User: The target is the bacterial 30S ribosomal protein S30.

Target sequence: MTVKFQYVNVDVSETLSSFTEEKLSKLFNRYEFLISAEVYFKQEGQDHEKGKICNIELSLPGPRIFATSNEHNYEVAVRETIADLERQIKKRKEVYKTH

Starting nanobody, numbered sequentially along the chain: EVQLVESGGGLVQPGRSLTLSCAASGFASSILATGWYRQAPGKQRELVAAILDDYLLYADSVKGRFTISRDNAKNSIYLQMNSLRPEDTALYYCAAEDLDRGVMYWGQGTQVTVSS

Computed backbone of the complex, before any changes:
């Protein structure tokens, strides 16, 4: 499993990266056909309750999938993004079963 | 103003235990992660243990020996250090991370020295 992190105009957080990598590791363990992930963190310059953005792109057999969440903190953004990815993975897994 | 005050450091023999405490005050609601870092002479500061929400992170070198915990009622963070070794000798810092602002707050540090 290879995970790359990019912090777009926000300071790198080892704790956030480690948290995200653990959640992705659980996902990769559940779906052995997953290959790699690229994770982006950014913030939109707002003082509202949102603006913390997580974008994750997954490599797997077939077209890549991705998801993005804009939430009030990065921890929630990571959890929501991974939930969206898992929904897409389940759809892709159904395609594999019909071979 | 975020303030972090460490205590509990000292000189101990190998194999013994210490508990570090960090009294925290002035936390903004945007503080998402707290933890302990250490710096040995001539080395870079390294993460020892952290808490993000209910997620616990440990450096590989301390897994199974150290336990981080938090008491929200006392606004305190603890590091239980068991089976101490000479290589654990370092200045230990309590830290709070505002992930949203990209700011790290540090205490003054408490010295832990493990020597026979």
């Amino acid at each position: 499993m290879t995970v790359k992190f990019q912090y777009v105009n926000v300071d790198v957080s080892e704790t956030l990266s480690s948290f995200t990598e653990e959640k992705l590791s659980k996902l990769f363990n559940r779906y052995e056909f997953l290959i790699s992930a690229e994770v982006y963190f950014k913030q939109e310059g707002q003082d509202h309750e949102k603006g913390k953005i997580c974008n994750i792109e997954l490599s797997l057999p077939g077209p890549r999938i991705f998801a993005t969440s804009n939430e009030h903190n990065y921890e929630v953004a990571v959890r929501e993004t991974i939930a969206d990815l898992e929904r897409q993975i389940k759809k892709r897994k159904e395609v594999y079963k019909t071979h | 103003e975020v303030q972090l005050v460490e205590s509990g450091g000292g000189l101990v023999q190998p194999g013994r235990s210490l508990t570090l405490s960090c009294a925290a005050s002035g936390f903004a609601s945007s503080i998402l992660a707290t933890g302990w870092y250490r710096q040995a002479p001539g080395k870079q500061r390294e993460l020892v243990a952290a808490i993000l929400d209910d997620y616990l992170l440990y450096a590989d070198s301390v897994k199974g020996r150290f336990t981080i915990s938090r008491d929200n009622a006392k606004n305190s963070i603890y590091l239980q250090m068991n089976s101490l070794r000479p290589e654990d000798t370092a200045l230990y810092y309590c830290a709070a991370e505002d992930l949203d602002r990209g700011v790290m707050y540090w205490g003054q540090g408490t010295q832990v020295t493990v020597s026979s």

Expert: All structures and outcomes here come from computation, not from experiment.

User: The first step puts valine in place of binder Ala33, which rests against target Thr15, and serine in place of Gly102, which grazes target Asp11. Does this hurt predicted binding?

Expert: Yes, it hurts, so the starting design stays. No reliable binding pose emerges, leaving the cause unclear.

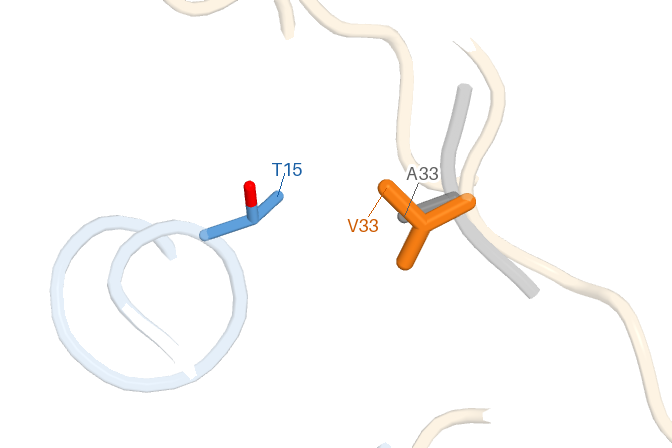
Valine (orange) in place of binder Ala33 (gray), with target Thr15 (blue). Dashes in these pictures mark polar contacts in a single prediction; a bond that most other predictions lack is treated as absent in the text.

User: Next come serine in place of Asp53, which presses against target Glu75, and phenylalanine in place of Tyr55, which contacts target Ser18, Phe19 and Glu22 and hydrogen-bonds to that serine. Is the binder predicted to be weaker?

Expert: No, stronger, and both substitutions carry forward. Ser53 hydrogen-bonds to target Glu75, probably relieving repulsion between two negative charges. Phe55 keeps the ring's packing without its hydrogen bond. Either change could supply the gain.

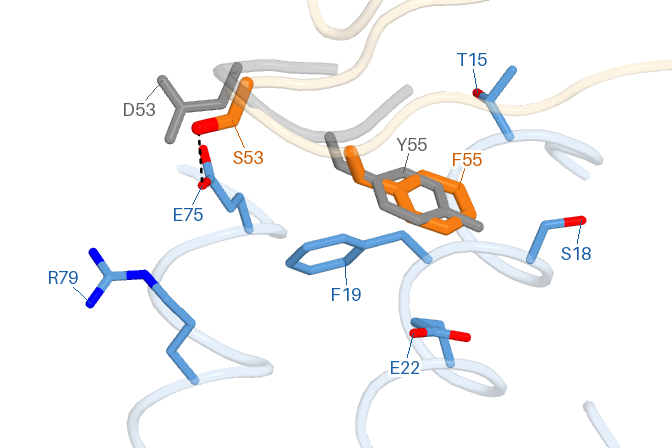
Serine in place of Asp53 and phenylalanine in place of Tyr55, with target Ser18, Phe19 and Glu75.

User: Take valine in place of Ser29, which has no lasting target contact, and isoleucine in place of Leu99, which touches target Val10, Asp11, Ser13 and Tyr74. Is the prediction better, worse or a tie?

Expert: Far better, making this the best design so far. Ile99 sits against target Thr15, Leu16 and Tyr74, and binder Asp100 gains hydrogen bonds to target Lys52 and Tyr74. Isoleucine may fit this largely hydrophobic patch better, although Val29, still without steady contact, could contribute indirectly.

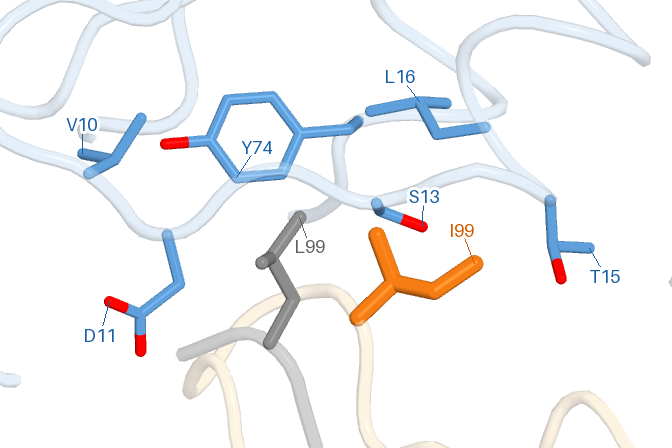
Isoleucine in place of Leu99, with target Ser13, Thr15, Leu16 and Tyr74.

User: Binder Ala33 now only brushes target Thr15, while Leu57 lies against target Ser18. Should I expect isoleucine in place of Ala33 and phenylalanine in place of Leu57 to leave binding intact, or change it?

Expert: Expect a large change for the worse, so neither stays. The variant has no dependable pose; the added bulk may crowd the target helix.

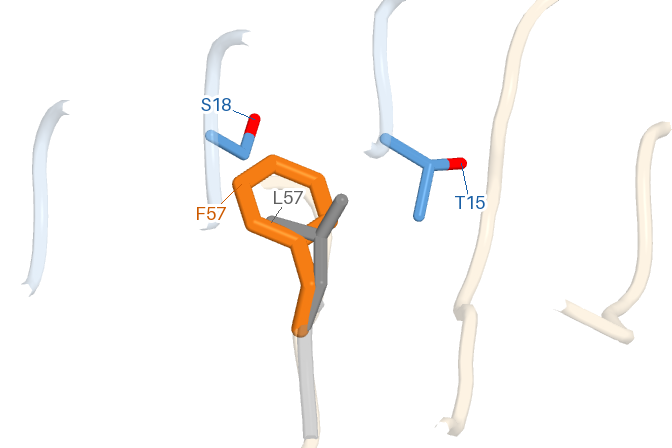
Phenylalanine in place of Leu57, overlaid on the earlier pose, with target Thr15 and Ser18.

User: Binder Leu52 touches target Thr15, Phe19 and Glu75, and Phe55 touches target Ser18, Phe19 and Glu22. Do valine in place of Leu52 and isoleucine in place of Phe55 hurt predicted binding?

Expert: Yes, and both are dropped. Val52 reaches only target Phe19, and Ile55 merely skims the surface, suggesting that these smaller side chains pack too loosely.

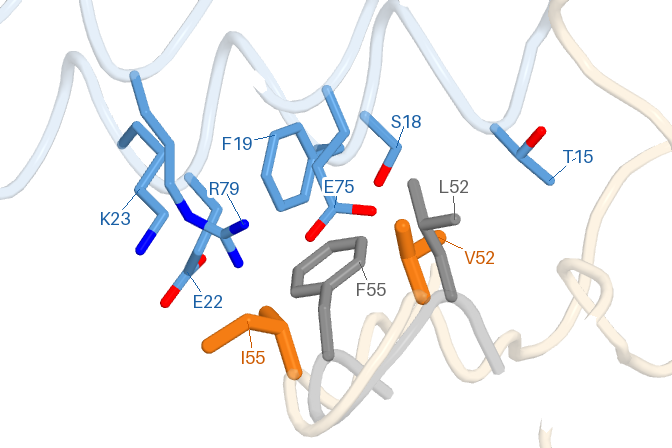
Valine in place of Leu52 and isoleucine in place of Phe55, with target Thr15, Phe19 and Glu22.

User: From those same contacts, do isoleucine in place of Leu52 and tyrosine in place of Phe55 make a weaker binder?

Expert: Yes, it is predicted to be weaker. Ile52 loses target Thr15, and Tyr55 shifts onto target Phe19 and Lys23. New hydrogen bonds from the binder's framework apparently fail to compensate.

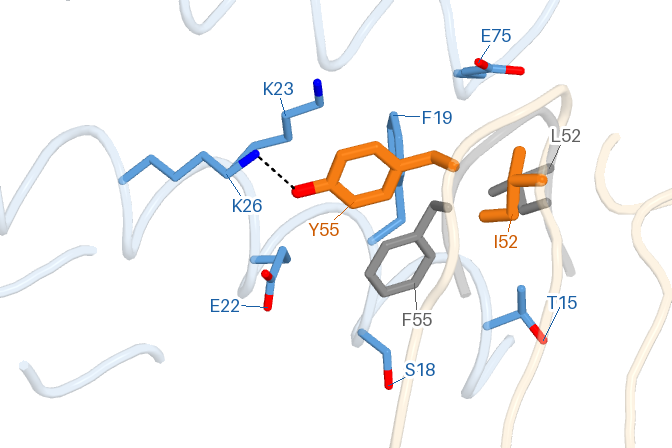
Isoleucine in place of Leu52 and tyrosine in place of Phe55, with target Thr15, Phe19 and Lys23.

User: Binder Asp100 touches target Asn73 and hydrogen-bonds to target Lys52 and Tyr74; Gly102 grazes target Asp11. Tag the variant with tyrosine in place of Asp100 and histidine in place of Gly102: better, worse or tie.

Expert: Far worse in the prediction, with no trustworthy pose. Two bulky rings may disrupt how the binder's CDR3 loop sits.

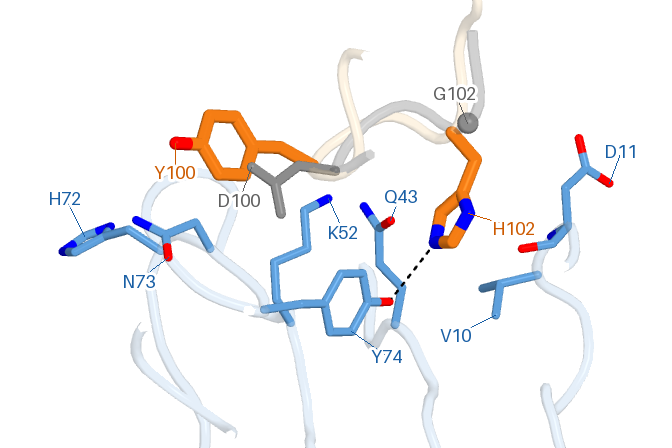
Tyrosine in place of Asp100 and histidine in place of Gly102, with target Asp11, Lys52 and Tyr74.

User: Binder Phe55 covers target Ser18, Phe19 and Glu22, and Leu57 meets that same serine. Should I expect tyrosine in place of Phe55 and lysine in place of Leu57 to preserve binding, or change it?

Expert: Expect it to get much worse. Tyr55 keeps the packing and Lys57 hydrogen-bonds to target Ser18, but binder Leu47 loses target Glu14. A charged side chain may be a poor replacement for leucine's nonpolar surface.

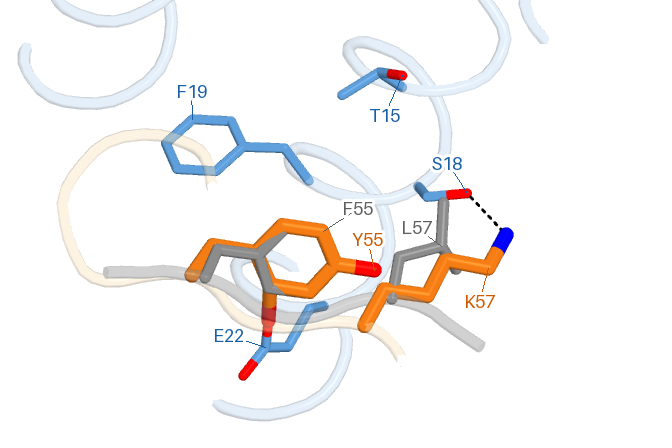
Tyrosine in place of Phe55 and lysine in place of Leu57, with target Ser18, Phe19 and Glu22.

User: Does threonine in place of Phe55 alone, on that same patch, hurt predicted binding?

Expert: No, it helps, giving the best design so far. Thr55 touches target Phe19 and hydrogen-bonds to target Lys23. Binder Leu57 gains target Phe19 and Glu22, and binder Tyr37 hydrogen-bonds to target Thr15. Threonine probably offers a useful hydroxyl while leaving room for the leucine.

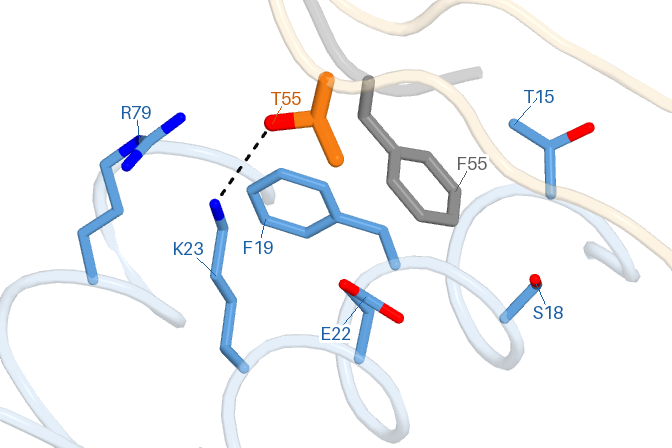
Threonine in place of Phe55, with target Phe19, Glu22 and Lys23.

User: Binder Leu52 now touches target Thr15 and Phe19, and Ile99 touches target Thr15, Leu16 and Tyr74. Do phenylalanine in place of Leu52 and leucine in place of Ile99 weaken the binder?

Expert: Yes, modelled binding is far weaker. Phe52 trades target Thr15 for Glu75, and Leu99 loses target Tyr74. Either change of shape could spoil the fit.

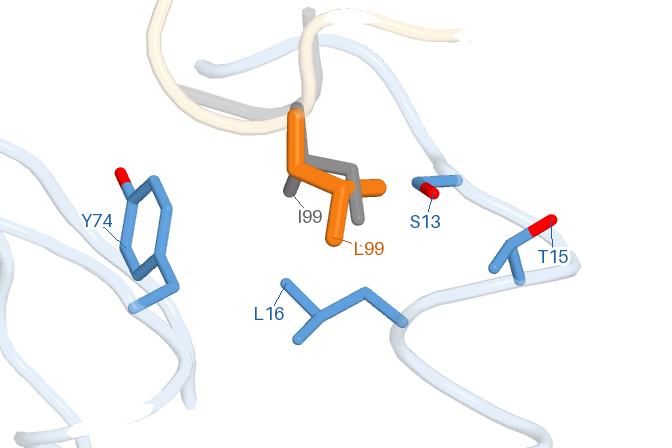
Leucine in place of Ile99, with target Thr15, Leu16 and Tyr74.

User: Consider glycine in place of Ala50, which brushes target Thr15, and aspartate in place of Leu57, which covers target Ser18, Phe19 and Glu22. Better, worse or tie?

Expert: Much worse, as computed, and without a reliable pose. Aspartate may sacrifice packing and repel target Glu22, while glycine could loosen the binder's backbone.

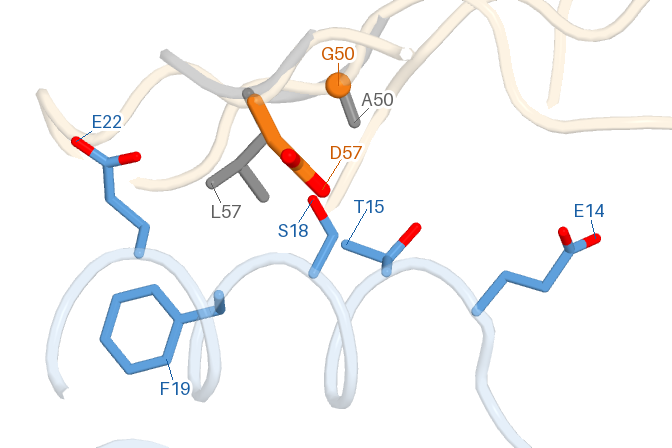
Glycine in place of Ala50 and aspartate in place of Leu57, overlaid on the earlier pose, with target Thr15, Phe19 and Glu22.

User: Binder Thr55 engages target Phe19 and Lys23, and Gly102 skims target Asp11. Should tyrosine in place of Thr55 and serine in place of Gly102 leave binding intact, or change it?

Expert: Predicted binding changes greatly for the worse. Tyr55 contacts target Ser18, Phe19 and Glu22, and Ser102 meets target Asp11. However, the Lys23 bond disappears, as do the contacts recently gained by binder Tyr37 and Leu57. The ring probably displaces that leucine.

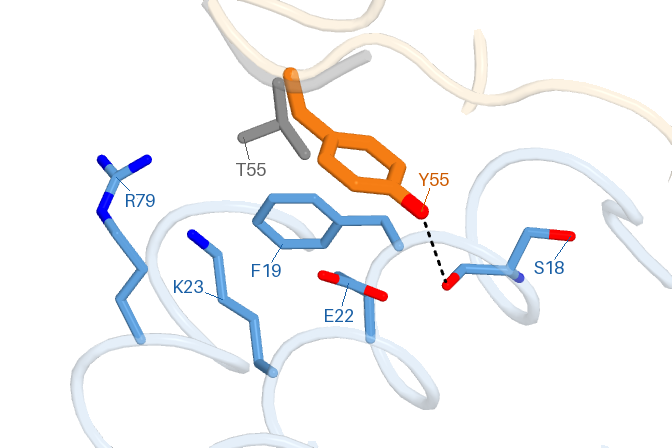
Tyrosine in place of Thr55, with target Ser18, Phe19, Glu22 and Lys23.

User: Does isoleucine in place of Leu52, which lies against target Thr15 and Phe19, hurt predicted binding?

Expert: Yes, it hurts. Ile52 keeps both partners and adds target Glu75, so the contacts do not explain the loss.

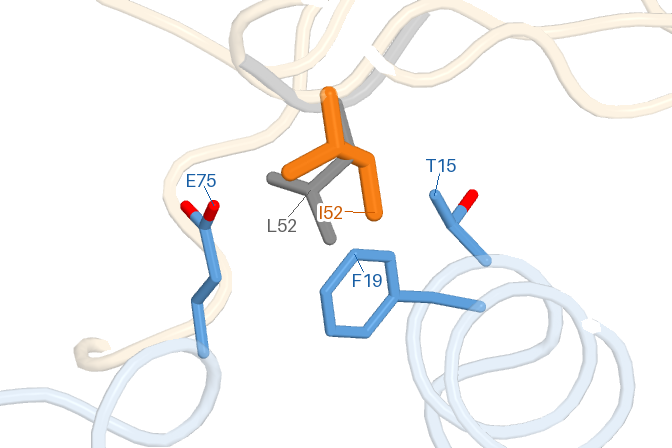
Isoleucine in place of Leu52, with target Thr15, Phe19 and Glu75.

User: Does serine in place of Ile99, which nestles against target Thr15, Leu16 and Tyr74, make a weaker binder?

Expert: Yes, far weaker by prediction, with no credible pose. Small, polar serine probably removes a hydrophobic anchor.

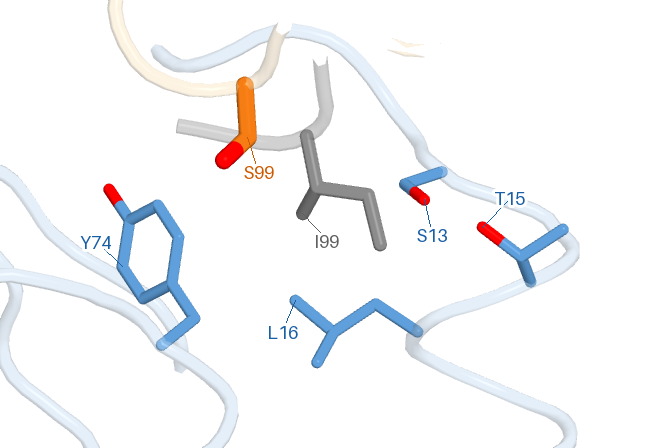
Serine in place of Ile99, with target Thr15, Leu16 and Tyr74.

User: This step puts valine in place of Thr55, which engages target Phe19 and Lys23, and asparagine in place of Asp100, which engages target Lys52, Asn73 and Tyr74. Better, worse or tie?

Expert: The prediction is worse. Asn100 keeps aspartate's contacts, while Val55 retains only target Phe19. The missing hydroxyl may matter, as may the lost negative charge near target Lys52.

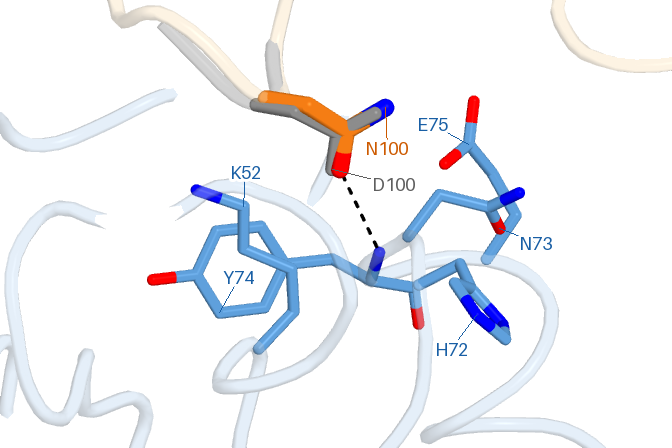
Asparagine in place of Asp100, with target Lys52, Asn73 and Tyr74.

User: Should I expect tryptophan in place of Leu57, which spans target Ser18, Phe19 and Glu22, to leave binding intact, or change it?

Expert: Expect a steep decline. Trp57 touches only target Ser18, and binder Tyr37 loses its bond to target Thr15. The ring seems too large to settle where leucine does.

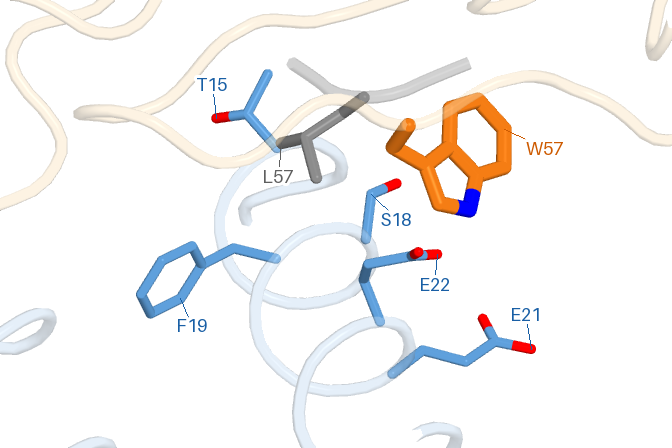
Tryptophan in place of Leu57, with target Ser18, Phe19 and Glu22.

User: Binder Glu97 hydrogen-bonds to target Ser13 and Thr15, and Asp100 to target Lys52 and Tyr74. Do serine in place of Glu97 and histidine in place of Asp100 hurt predicted binding?

Expert: Yes, severely, and the pose becomes uncertain. Serine may be too short for glutamate's bonds, and histidine may not reproduce aspartate's; their effects cannot be separated.

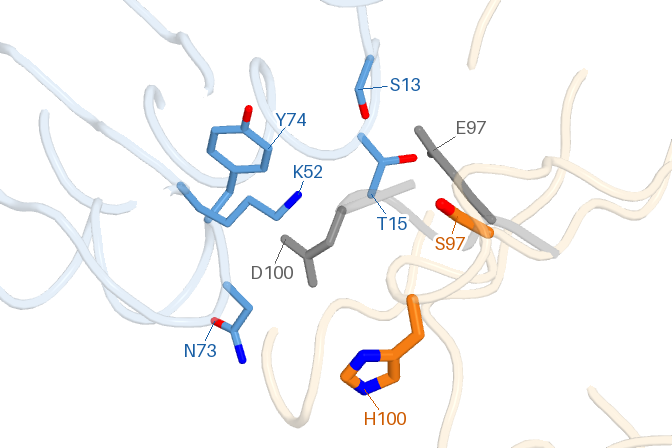
Serine in place of Glu97 and histidine in place of Asp100, overlaid on the earlier pose, with target Ser13, Thr15, Lys52 and Tyr74.

User: Binder Leu52 meets target Thr15 and Phe19, and Ile99 meets target Thr15, Leu16 and Tyr74. Do isoleucine in place of Leu52 and valine in place of Ile99 weaken the binder?

Expert: Yes, computed binding is far weaker. Ile52 keeps both contacts, but Val99 reaches only target Leu16. Since Ile52 alone costs less, shortening residue 99 probably adds to the loss.

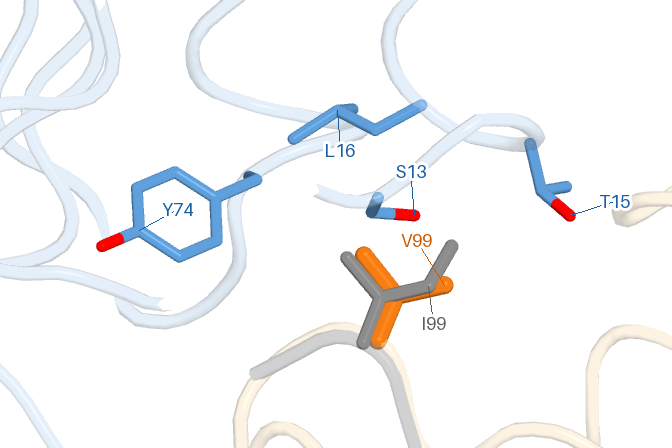
Valine in place of Ile99, with target Thr15, Leu16 and Tyr74.

User: Which design is best overall?

Expert: The one carrying Val29, Ser53, Thr55 and Ile99. It is predicted to bind far better than the start, with a confidently modelled interface.

Its sequence: EVQLVESGGGLVQPGRSLTLSCAASGFAVSILATGWYRQAPGKQRELVAAILSDTLLYADSVKGRFTISRDNAKNSIYLQMNSLRPEDTALYYCAAEDIDRGVMYWGQGTQVTVSS

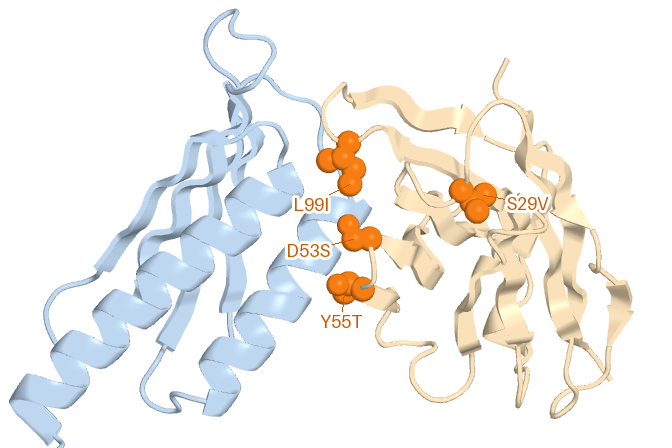
The whole complex, with the target pale blue, the binder pale orange and side chains that differ from the start as orange spheres.

User: What does this target want from a binder?

Expert: The predictions favor closely fitted aliphatic side chains: Ile99 against target Thr15, Leu16 and Tyr74, and Leu52 and Leu57 around target Phe19. Shape appears to matter, since even isoleucine at 52 falls short.

Around that core, they favor small hydroxyl side chains, with Thr55 bonding to target Lys23 and Ser53 to target Glu75. They also favor keeping acidic Glu97 by target Ser13 and Thr15, and Asp100 by target Lys52 and the Tyr74 backbone, though the evidence for 53, 97 and 100 comes only from paired substitutions. Framework Tyr37 and Leu47 add contacts with target Thr15 and Glu14, respectively.

The predictions disfavor aromatic rings at 55, bulk at 57 and a smaller side chain at 99. Less certainly, they also argue against charge at 57 and an acid facing target Glu75.